# Nanobody designs against Cas2

The target is the CRISPR-associated endoribonuclease Cas2 from Erysipelotrichales.

Target sequence: MKKYTKGLKYGGNMYLIVIYDIKQEENYTKRQRYVFKTCKKYLTHIQNSVFEGELDRAQYLSLSSELKKYLIEDIDSCIIFSARNNVWMKKDFITRKLEGNDQFI

Starting nanobody, numbered sequentially along the chain: EVQLVESGGGLVQAGDSLRLSCTASGRISRNSAMAWFRQAPGKEREFVSVILRRLGITDYADSVRGRFSISADSAKNTVYLQMNSLKPEDTAVYYCAVAGGISFGLLYDEDVYDHWGQGTQVTVSS

Modelled complex:
């Protein structure tokens, strides 16, 4: 099943947040660097392992395909999250980051 | 194996409030999203709300925005849906769902979620 294409039914471009956690196990340094570089190619780095941006369908599919190359099932975590109304989330999230510490749960 | 147990449904009148709870057992990633969906009689199941617990990021269907609030208690692996100003149109079976640790998809799409609860009935009379 191709879950990655269903975002386009909500109006084309998608506002995305990517959050990942690469475990310090097999090939950690390479996997961490590859995942980070891949996210930077498509998205804006917010902090730590969190990225955000607005992508069309082709960019989303490319990002997803590239990330899968270095993620290890049941060891790593990586979620691509798209909100239906990105204005609230994007504004609130950016504001919390600019104010500094204690912004995350 | 992840299991979800929902509670808090019931029969109320328009304008009332209800709070739904969903507790997950088993191992779930701290990065996993937890969501609520609902299915009204004769309709397809639809997205209600989602929380990305680690960042506290939330989103809502337009029909509930401003009236419903999703929150989480990570210590108890529990997500809540506070439903205020209930309308007869909110009558549905409400389902809790959890995405897997590696989930590439749109969090308002039910196909992203690997684990589902049994559902809890909410009925809002006029």

All structures and outcomes here were computed rather than measured, with each effect judged by comparing predicted interfaces.

## Design 1: Leu107Ile

Compared with the starting nanobody, the first baseline, Leu107Ile in CDR3 produced much looser predicted binding. The binder's Leu107 had rested against target Phe81, but the variant could not be placed reliably. Isoleucine branches closer to the backbone, which may have been awkward in this version of the loop, though the contacts did not explain so large a loss.

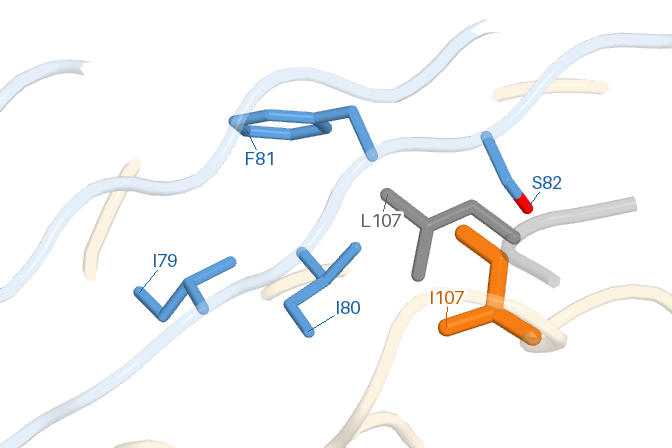
Leu107Ile near target Ile80, Phe81 and Ser82, with the old side chain gray, the new one orange and target residues blue. Each close-up shows one of several predicted models, with close polar atoms joined by dashes; only those that persist from model to model count as bonds in the text.

## Design 2: Phe104Leu

When Phe104Leu was modeled in CDR3, the complex was stabilized, and this design became the baseline. Leucine kept the ring's contacts with target Ser64, Leu67, Lys68, Cys78 and Ile80, gave up Tyr4 and Leu71, and took over from binder Gly105 a backbone hydrogen bond to target Tyr60. A smaller hydrophobic side chain may have settled more easily between the target's helix and strand. The gain came despite a lost salt bridge between binder Arg30 and target Asp21.

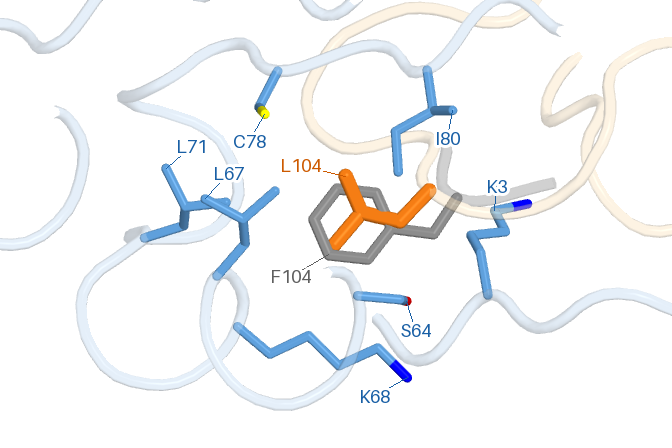
Phe104Leu among target Ser64, Leu67, Lys68, Leu71, Cys78 and Ile80.

## Design 3: Asp59Ala

The Asp59Ala variant was predicted to be a worse binder than the baseline and was set aside. In CDR2, the aspartate had only grazed target Phe81, Ser82 and Arg84, whereas alanine sat against Phe81. Nearby, binder Leu55 gained target Phe93, while binder Ile57 lost target Ile94. These small exchanges gave no clear reason for the decline.

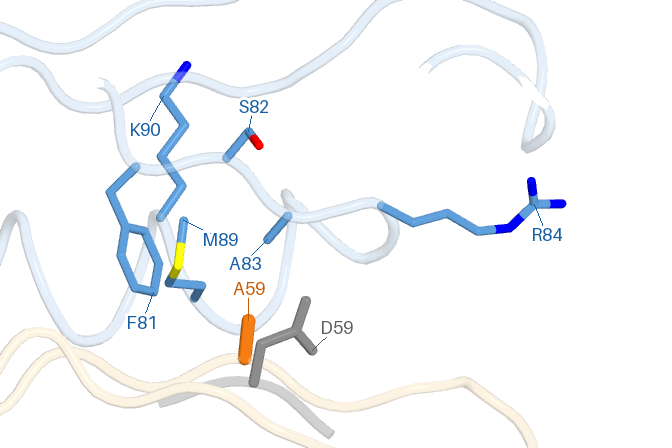
Asp59Ala beside target Phe81, Ser82, Arg84 and Met89.

## Design 4: Ala33Leu and Tyr108Asp

Together, Ala33Leu and Tyr108Asp produced tighter predicted binding, and both were carried forward. In CDR1, Ala33 had scarcely reached target Ile79, while the longer leucine lay against both Ile79 and Phe81. In CDR3, Tyr108 had only brushed target Leu8, while aspartate formed a salt bridge with target Arg84. Both changes made chemical sense, one covering a hydrophobic strand and the other pairing opposite charges, but their contributions could not be separated.

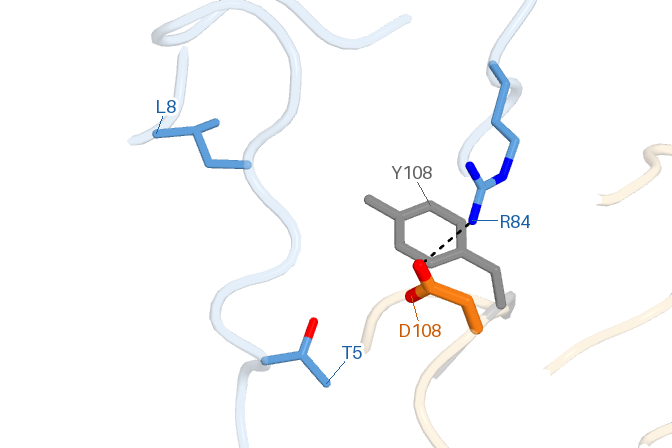
Tyr108Asp with target Thr5, Leu8 and Arg84.

## Design 5: Leu33Phe and Leu106Gln

When Leu33Phe and Leu106Gln were modeled, the complex was strongly destabilized, with no dependable binding geometry. Binder Leu33 had covered target Ile79 and Phe81, and binder Leu106 had touched target Gly7 and Tyr60. A rigid ring may have crowded the first site, or a polar amide may have suited the second poorly. Both leucines stayed.

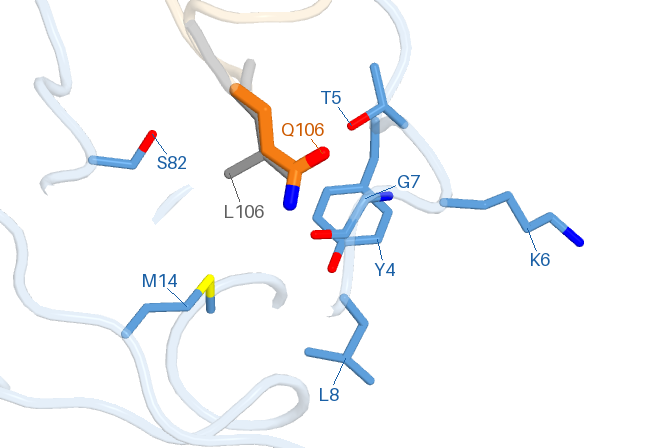
Leu106Gln, overlaid on the baseline pose, near target Tyr4, Gly7, Leu8 and Met14.

## Design 6: Arg54Leu, Leu55Met and Tyr113Pro

The variant combining Arg54Leu, Leu55Met and Tyr113Pro was a far worse predicted binder, and its position on the target was uncertain. In the baseline's CDR2, Arg54 had contacted target Ile19 and Phe104, and Leu55 had contacted target Leu98. Tyr113, in CDR3, had no lasting partner on the target, but proline could have distorted that loop's backbone. No single mutation could be blamed, and none was kept.

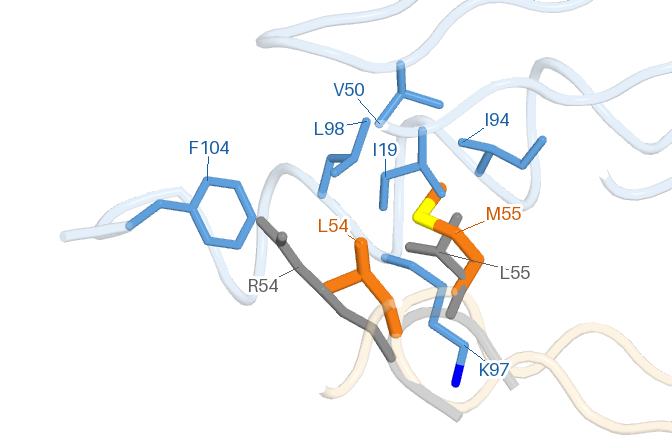
Leu55Met and Arg54Leu, overlaid on the baseline pose, near target Ile19, Val50, Leu98 and Phe104.

## Design 7: Val112Asp

Val112Asp in CDR3 produced much looser predicted binding and was discarded. The valine had made no persistent contact with the target, yet the variant yielded no trustworthy complex, so direct contacts could not explain the result. One possibility is that valine supported the loop's own fold, which a charged side chain disturbed.

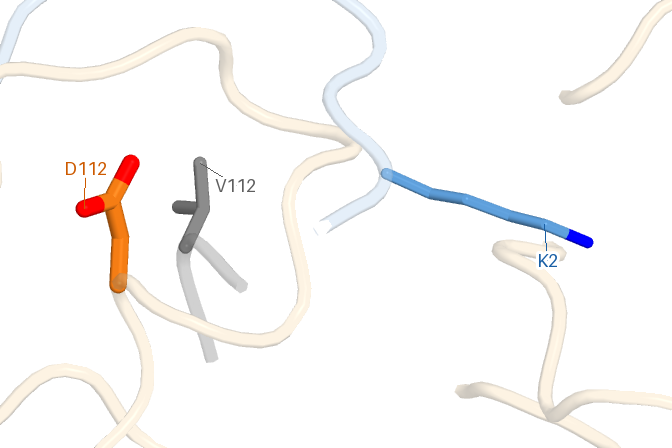
Val112Asp with target Lys2.

## Design 8: Leu55Phe and Tyr113Trp

Modeling Leu55Phe with Tyr113Trp greatly destabilized the complex and left the nanobody without a well-defined placement. Binder Leu55 had leaned on target Leu98, while binder Tyr113 had no regular target contact. Both replacements added bulk, which might have crowded the CDR2 contact or altered the shape of CDR3. The baseline was unchanged.

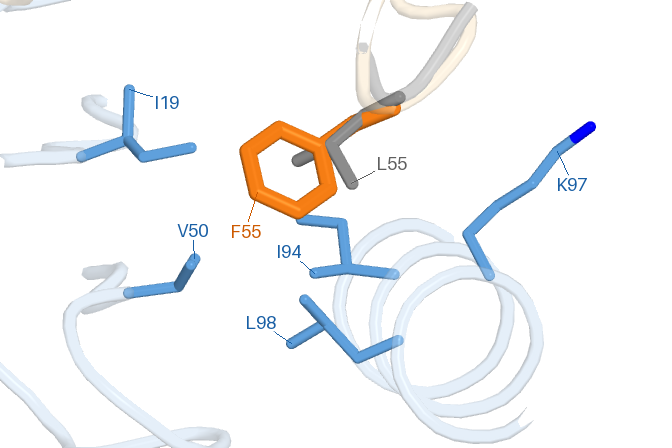
Leu55Phe, overlaid on the baseline pose, near target Ile19, Val50, Ile94 and Leu98.

## Design 9: Leu104Met and Tyr113Asp

The Leu104Met and Tyr113Asp variant was predicted to bind far worse than the baseline, with no reliable arrangement of the two proteins. Binder Leu104 had nestled among target Ser64, Leu67, Lys68, Cys78 and Ile80, where flexible methionine might fit less snugly. However, this design, like designs 6 and 8, also replaced binder Tyr113, so that residue may have mattered without directly engaging the target. Neither mutation was retained.

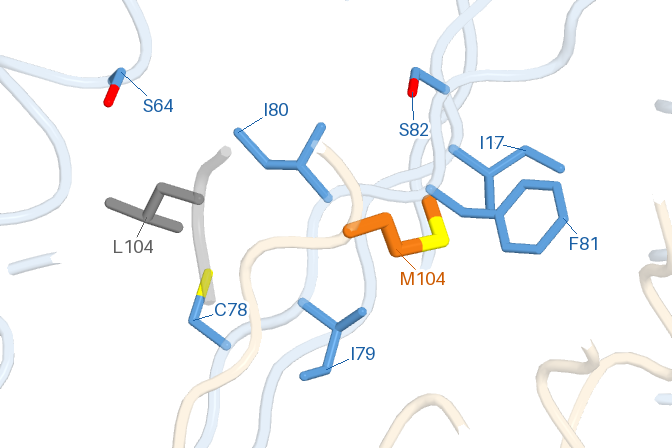
Leu104Met, overlaid on the baseline pose, near target Ser64, Cys78 and Ile80.

## Design 10: Asn31Gln, Arg54Met and Ser103Thr

Asn31Gln, Arg54Met and Ser103Thr together produced much looser predicted binding and were dropped. In CDR1, Asn31 had touched target Ile19 and hydrogen-bonded to Ser77, whereas glutamine bonded to the backbone of target Tyr20. Binder residue 54 exchanged target Ile19 and Phe104 for Ile105. In CDR3, Thr103 preserved the serine's backbone hydrogen bonds with target Cys78 and Ile80. Reduced coverage of target Ile19 may have contributed, but no mutation was isolated.

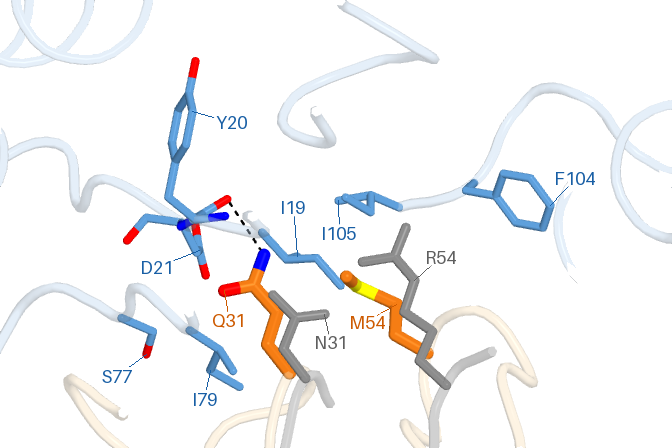
Asn31Gln and Arg54Met near target Ile19, Tyr20, Ser77, Phe104 and Ile105.

## Design 11: Arg30Gln and Leu104Gln

When Arg30Gln and Leu104Gln were modeled, the complex was severely destabilized and no convincing pose emerged. Binder Arg30 had only skimmed target Asp21 and Ile105, whereas binder Leu104 had fitted against target Leu67, Cys78, Ile80 and their neighbors. Placing a polar amide in that largely hydrophobic site seemed the likelier cause, although it was not tested alone. The baseline stood.

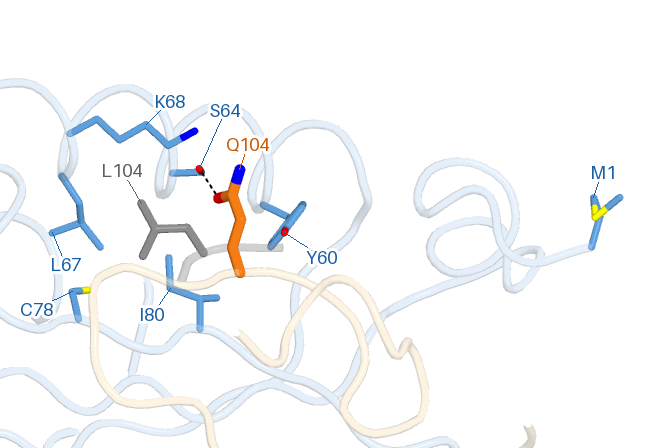
Leu104Gln among target Tyr60, Ser64, Leu67, Lys68, Cys78 and Ile80.

## Design 12: Asn31Met and Asp59Ala

The variant carrying Asn31Met and Asp59Ala was a better predicted binder and became the baseline. Methionine gave up the hydrogen bond to target Ser77 but lay across Ile19, Tyr20 and Ser77. Binder Asp59, which by now formed a salt bridge and a hydrogen bond with target Arg84, gave way to an alanine contacting target Phe81 and Met89.

The nanobody also repositioned, bringing its framework into play: binder Phe47 met target Val87, and binder Tyr60 paired backbones with target Trp88. Asp59Ala had been unfavorable in design 3, so the gain may have reflected Met31, the mutations adopted in design 4, or their combination with alanine.

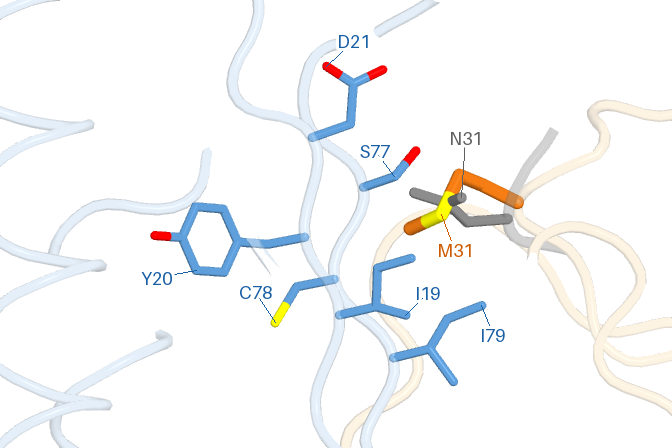
Asn31Met beside target Ile19, Tyr20, Ser77 and Ile79.

## Design 13: Ser32Thr

Ser32Thr in CDR1 produced essentially equivalent predicted binding. Serine and threonine both made only glancing contact with target Ile79, so the extra methyl group apparently found little to do. The baseline kept its serine.

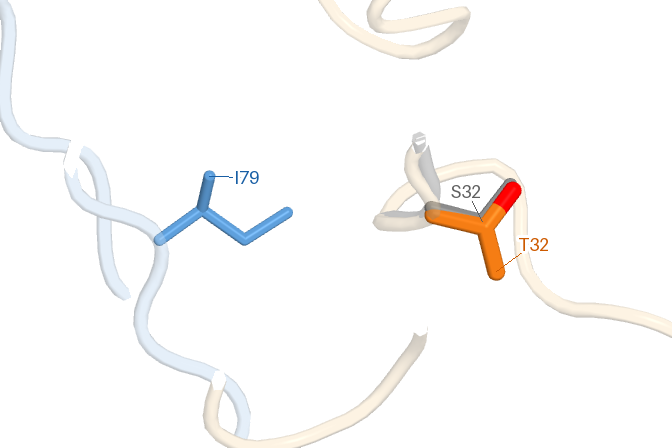
Ser32Thr next to target Ile79.

## Design 14: Ile57Pro, Gly100Gln and Leu107Ile

When Ile57Pro, Gly100Gln and Leu107Ile were modeled, the complex was stabilized, and all three entered the baseline. In CDR2, Pro57 kept the contacts with target Ile17, Phe81 and Phe93. In CDR3, residue 100 had no consistent target contact before or after, and Ile107 retained target Phe81, Ser82 and Ala83, including backbone pairing with Ser82. Nearby, binder Leu55 gained target Phe93 and binder Arg54 lost target Ile19.

So little changed that the contacts did not explain the gain. Adding proline and removing glycine may have stiffened the loops in a useful shape. Leu107Ile, so costly in design 1, was tolerated in this setting.

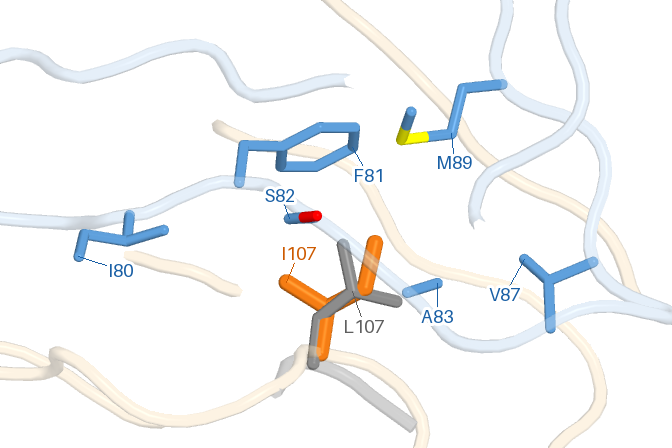
Leu107Ile beside target Phe81, Ser82, Ala83 and Met89.

## Design 15: Leu55Met

The Leu55Met variant was predicted to be about as good a binder as the baseline and was not adopted. Leucine had touched target Ile19, Val50, Phe93 and Phe104. Methionine kept only Ile19 but added backbone pairing with target Ile94, while binder Met31 gained target Ile79 and binder Leu52 gained target Ile19. Gains and losses seemingly balanced, suggesting that this site could accept either aliphatic side chain.

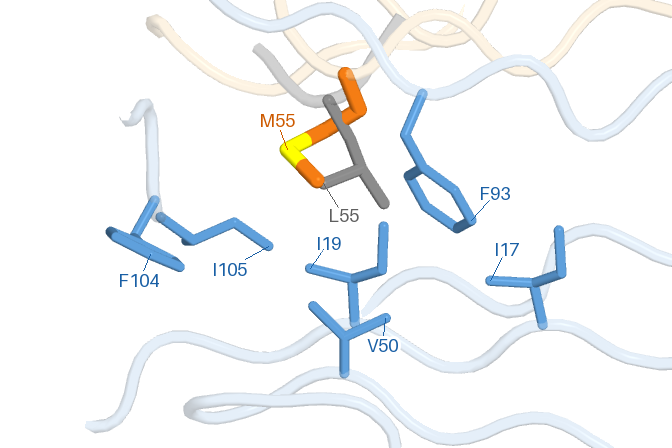
Leu55Met among target Ile19, Val50, Phe93 and Phe104.

## Design 16: Ile107Arg

Ile107Arg produced much looser predicted binding, with no credible docked structure, and was rejected. Binder Ile107 had lain along target Phe81, Ser82 and Ala83 and paired with the Ser82 backbone. A long, charged side chain probably suited this close, largely nonpolar contact poorly, and may have disrupted the backbone pairing too.

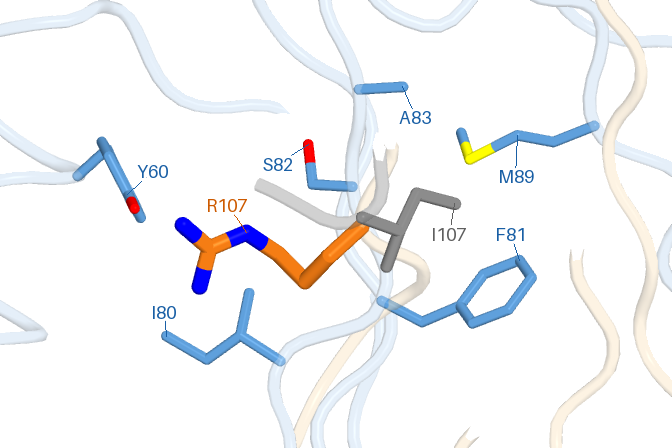
Ile107Arg, overlaid on the baseline pose, near target Phe81, Ser82, Ala83 and Met89.

## Design 17: Leu55Gln and Ile107Thr

With Leu55Gln and Ile107Thr modeled, the complex was strongly destabilized and its geometry could not be resolved. Binder Leu55 had sat among target Ile19, Val50, Phe93 and Phe104, and binder Ile107 against target Phe81. Both mutations put polar groups against hydrophobic surfaces, where they would probably shed water without finding a partner. Either could have been responsible, and neither was kept.

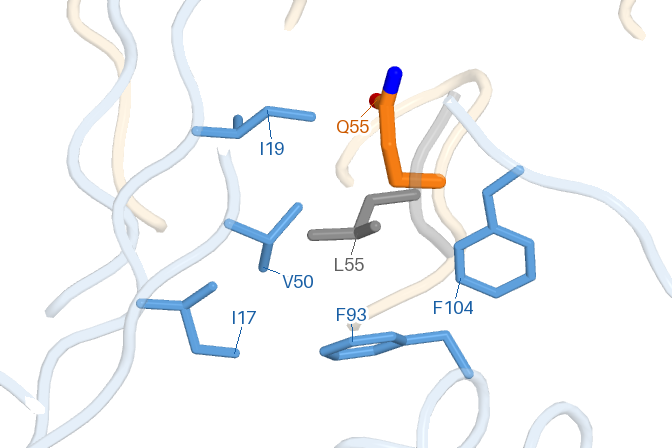
Leu55Gln, overlaid on the baseline pose, near target Ile19, Val50, Phe93 and Phe104.

## Design 18: Thr58Leu

The Thr58Leu variant was a far worse predicted binder, so threonine stayed. In CDR2, Thr58 had paired backbones with target Lys90. Leucine lost that bond and contacted target Phe81 as the nanobody moved. Binder Val50 and Leu52 both lost Phe81, and binder Leu55 lost target Val50. The new hydrophobic contact appeared to displace a better arrangement, and added CDR3 contacts with target Ile80 and Ala83 did not compensate.

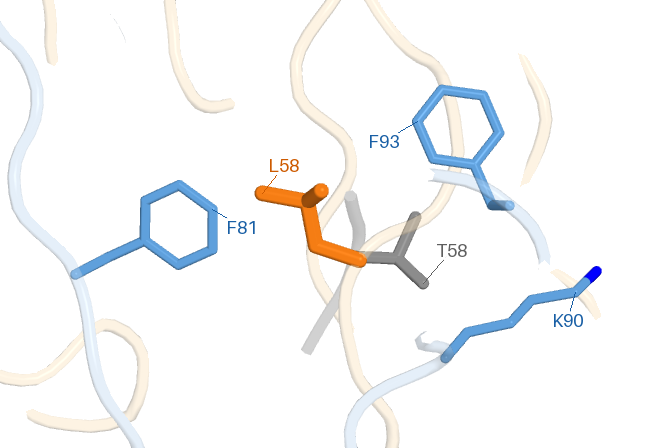
Thr58Leu with target Phe81, Lys90 and Phe93.

## Design 19: Arg54Glu and Gly105Leu

Arg54Glu and Gly105Leu together produced looser predicted binding and were not retained. Binder Arg54 had just brushed target Ile105, and glutamate held no lasting contact. In CDR3, Leu105 only grazed target Tyr60 and Ile80, as glycine had. Despite some new contacts elsewhere, binder Leu55 lost target Val50 and Phe93. That loss may explain the decline, although it could not be assigned to either mutation.

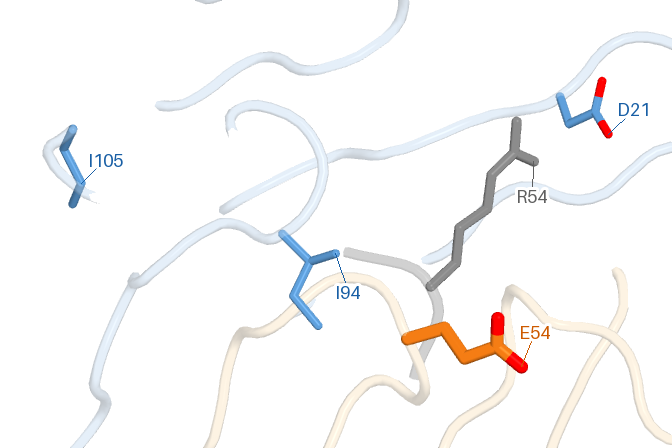
Arg54Glu with target Asp21, Ile94 and Ile105.

## What this target wants from a binder

Design 14 was the best overall, with a confidently modeled interface and far better predicted binding than the start. It carried Asn31Met, Ala33Leu, Ile57Pro, Asp59Ala, Gly100Gln, Phe104Leu, Leu107Ile and Tyr108Asp.

Final sequence: EVQLVESGGGLVQAGDSLRLSCTASGRISRMSLMAWFRQAPGKEREFVSVILRRLGPTAYADSVRGRFSISADSAKNTVYLQMNSLKPEDTAVYYCAVAQGISLGLIDDEDVYDHWGQGTQVTVSS

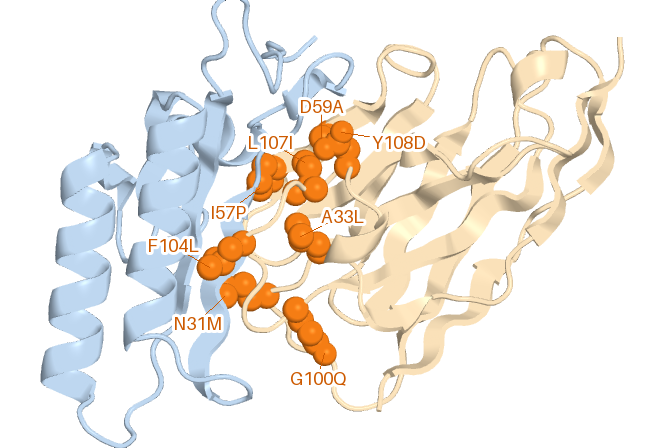
The whole final complex, with the target pale blue, the binder pale orange and side chains that differ from the start shown as orange spheres.

The predictions favored hydrophobic coverage of the target's strands around Ile17, Ile19, Ile79 and Phe81, extending to Phe93. Binder Met31, Leu33, Val50, Leu52, Leu55, Pro57 and Ala59 supplied it, all with nonaromatic side chains. In CDR3, they favored leucine at 104, against target Leu67, Cys78 and Ile80, and an aliphatic residue at 107, beside target Phe81. The choice between leucine and isoleucine at 107, like that between aspartate and alanine at 59, depended on the surrounding sequence.

The favored pose also featured backbone pairing: binder Gly101, Ser103 and Ile107 with target Cys78, Ile80 and Ser82, and binder Thr58, Tyr60 and Asp62 with target Lys90, Trp88 and Asn86. Binder Asp108 provided an acidic partner for target Arg84.

The predictions argued most directly against arginine at binder position 107, leucine at 58 and aspartate at 112. With less certainty, because the mutations came in combinations, they also disfavored polar residues at 55, 104, 106 and 107, aromatic rings at 33 and 55, and replacement of Arg54 or Tyr113.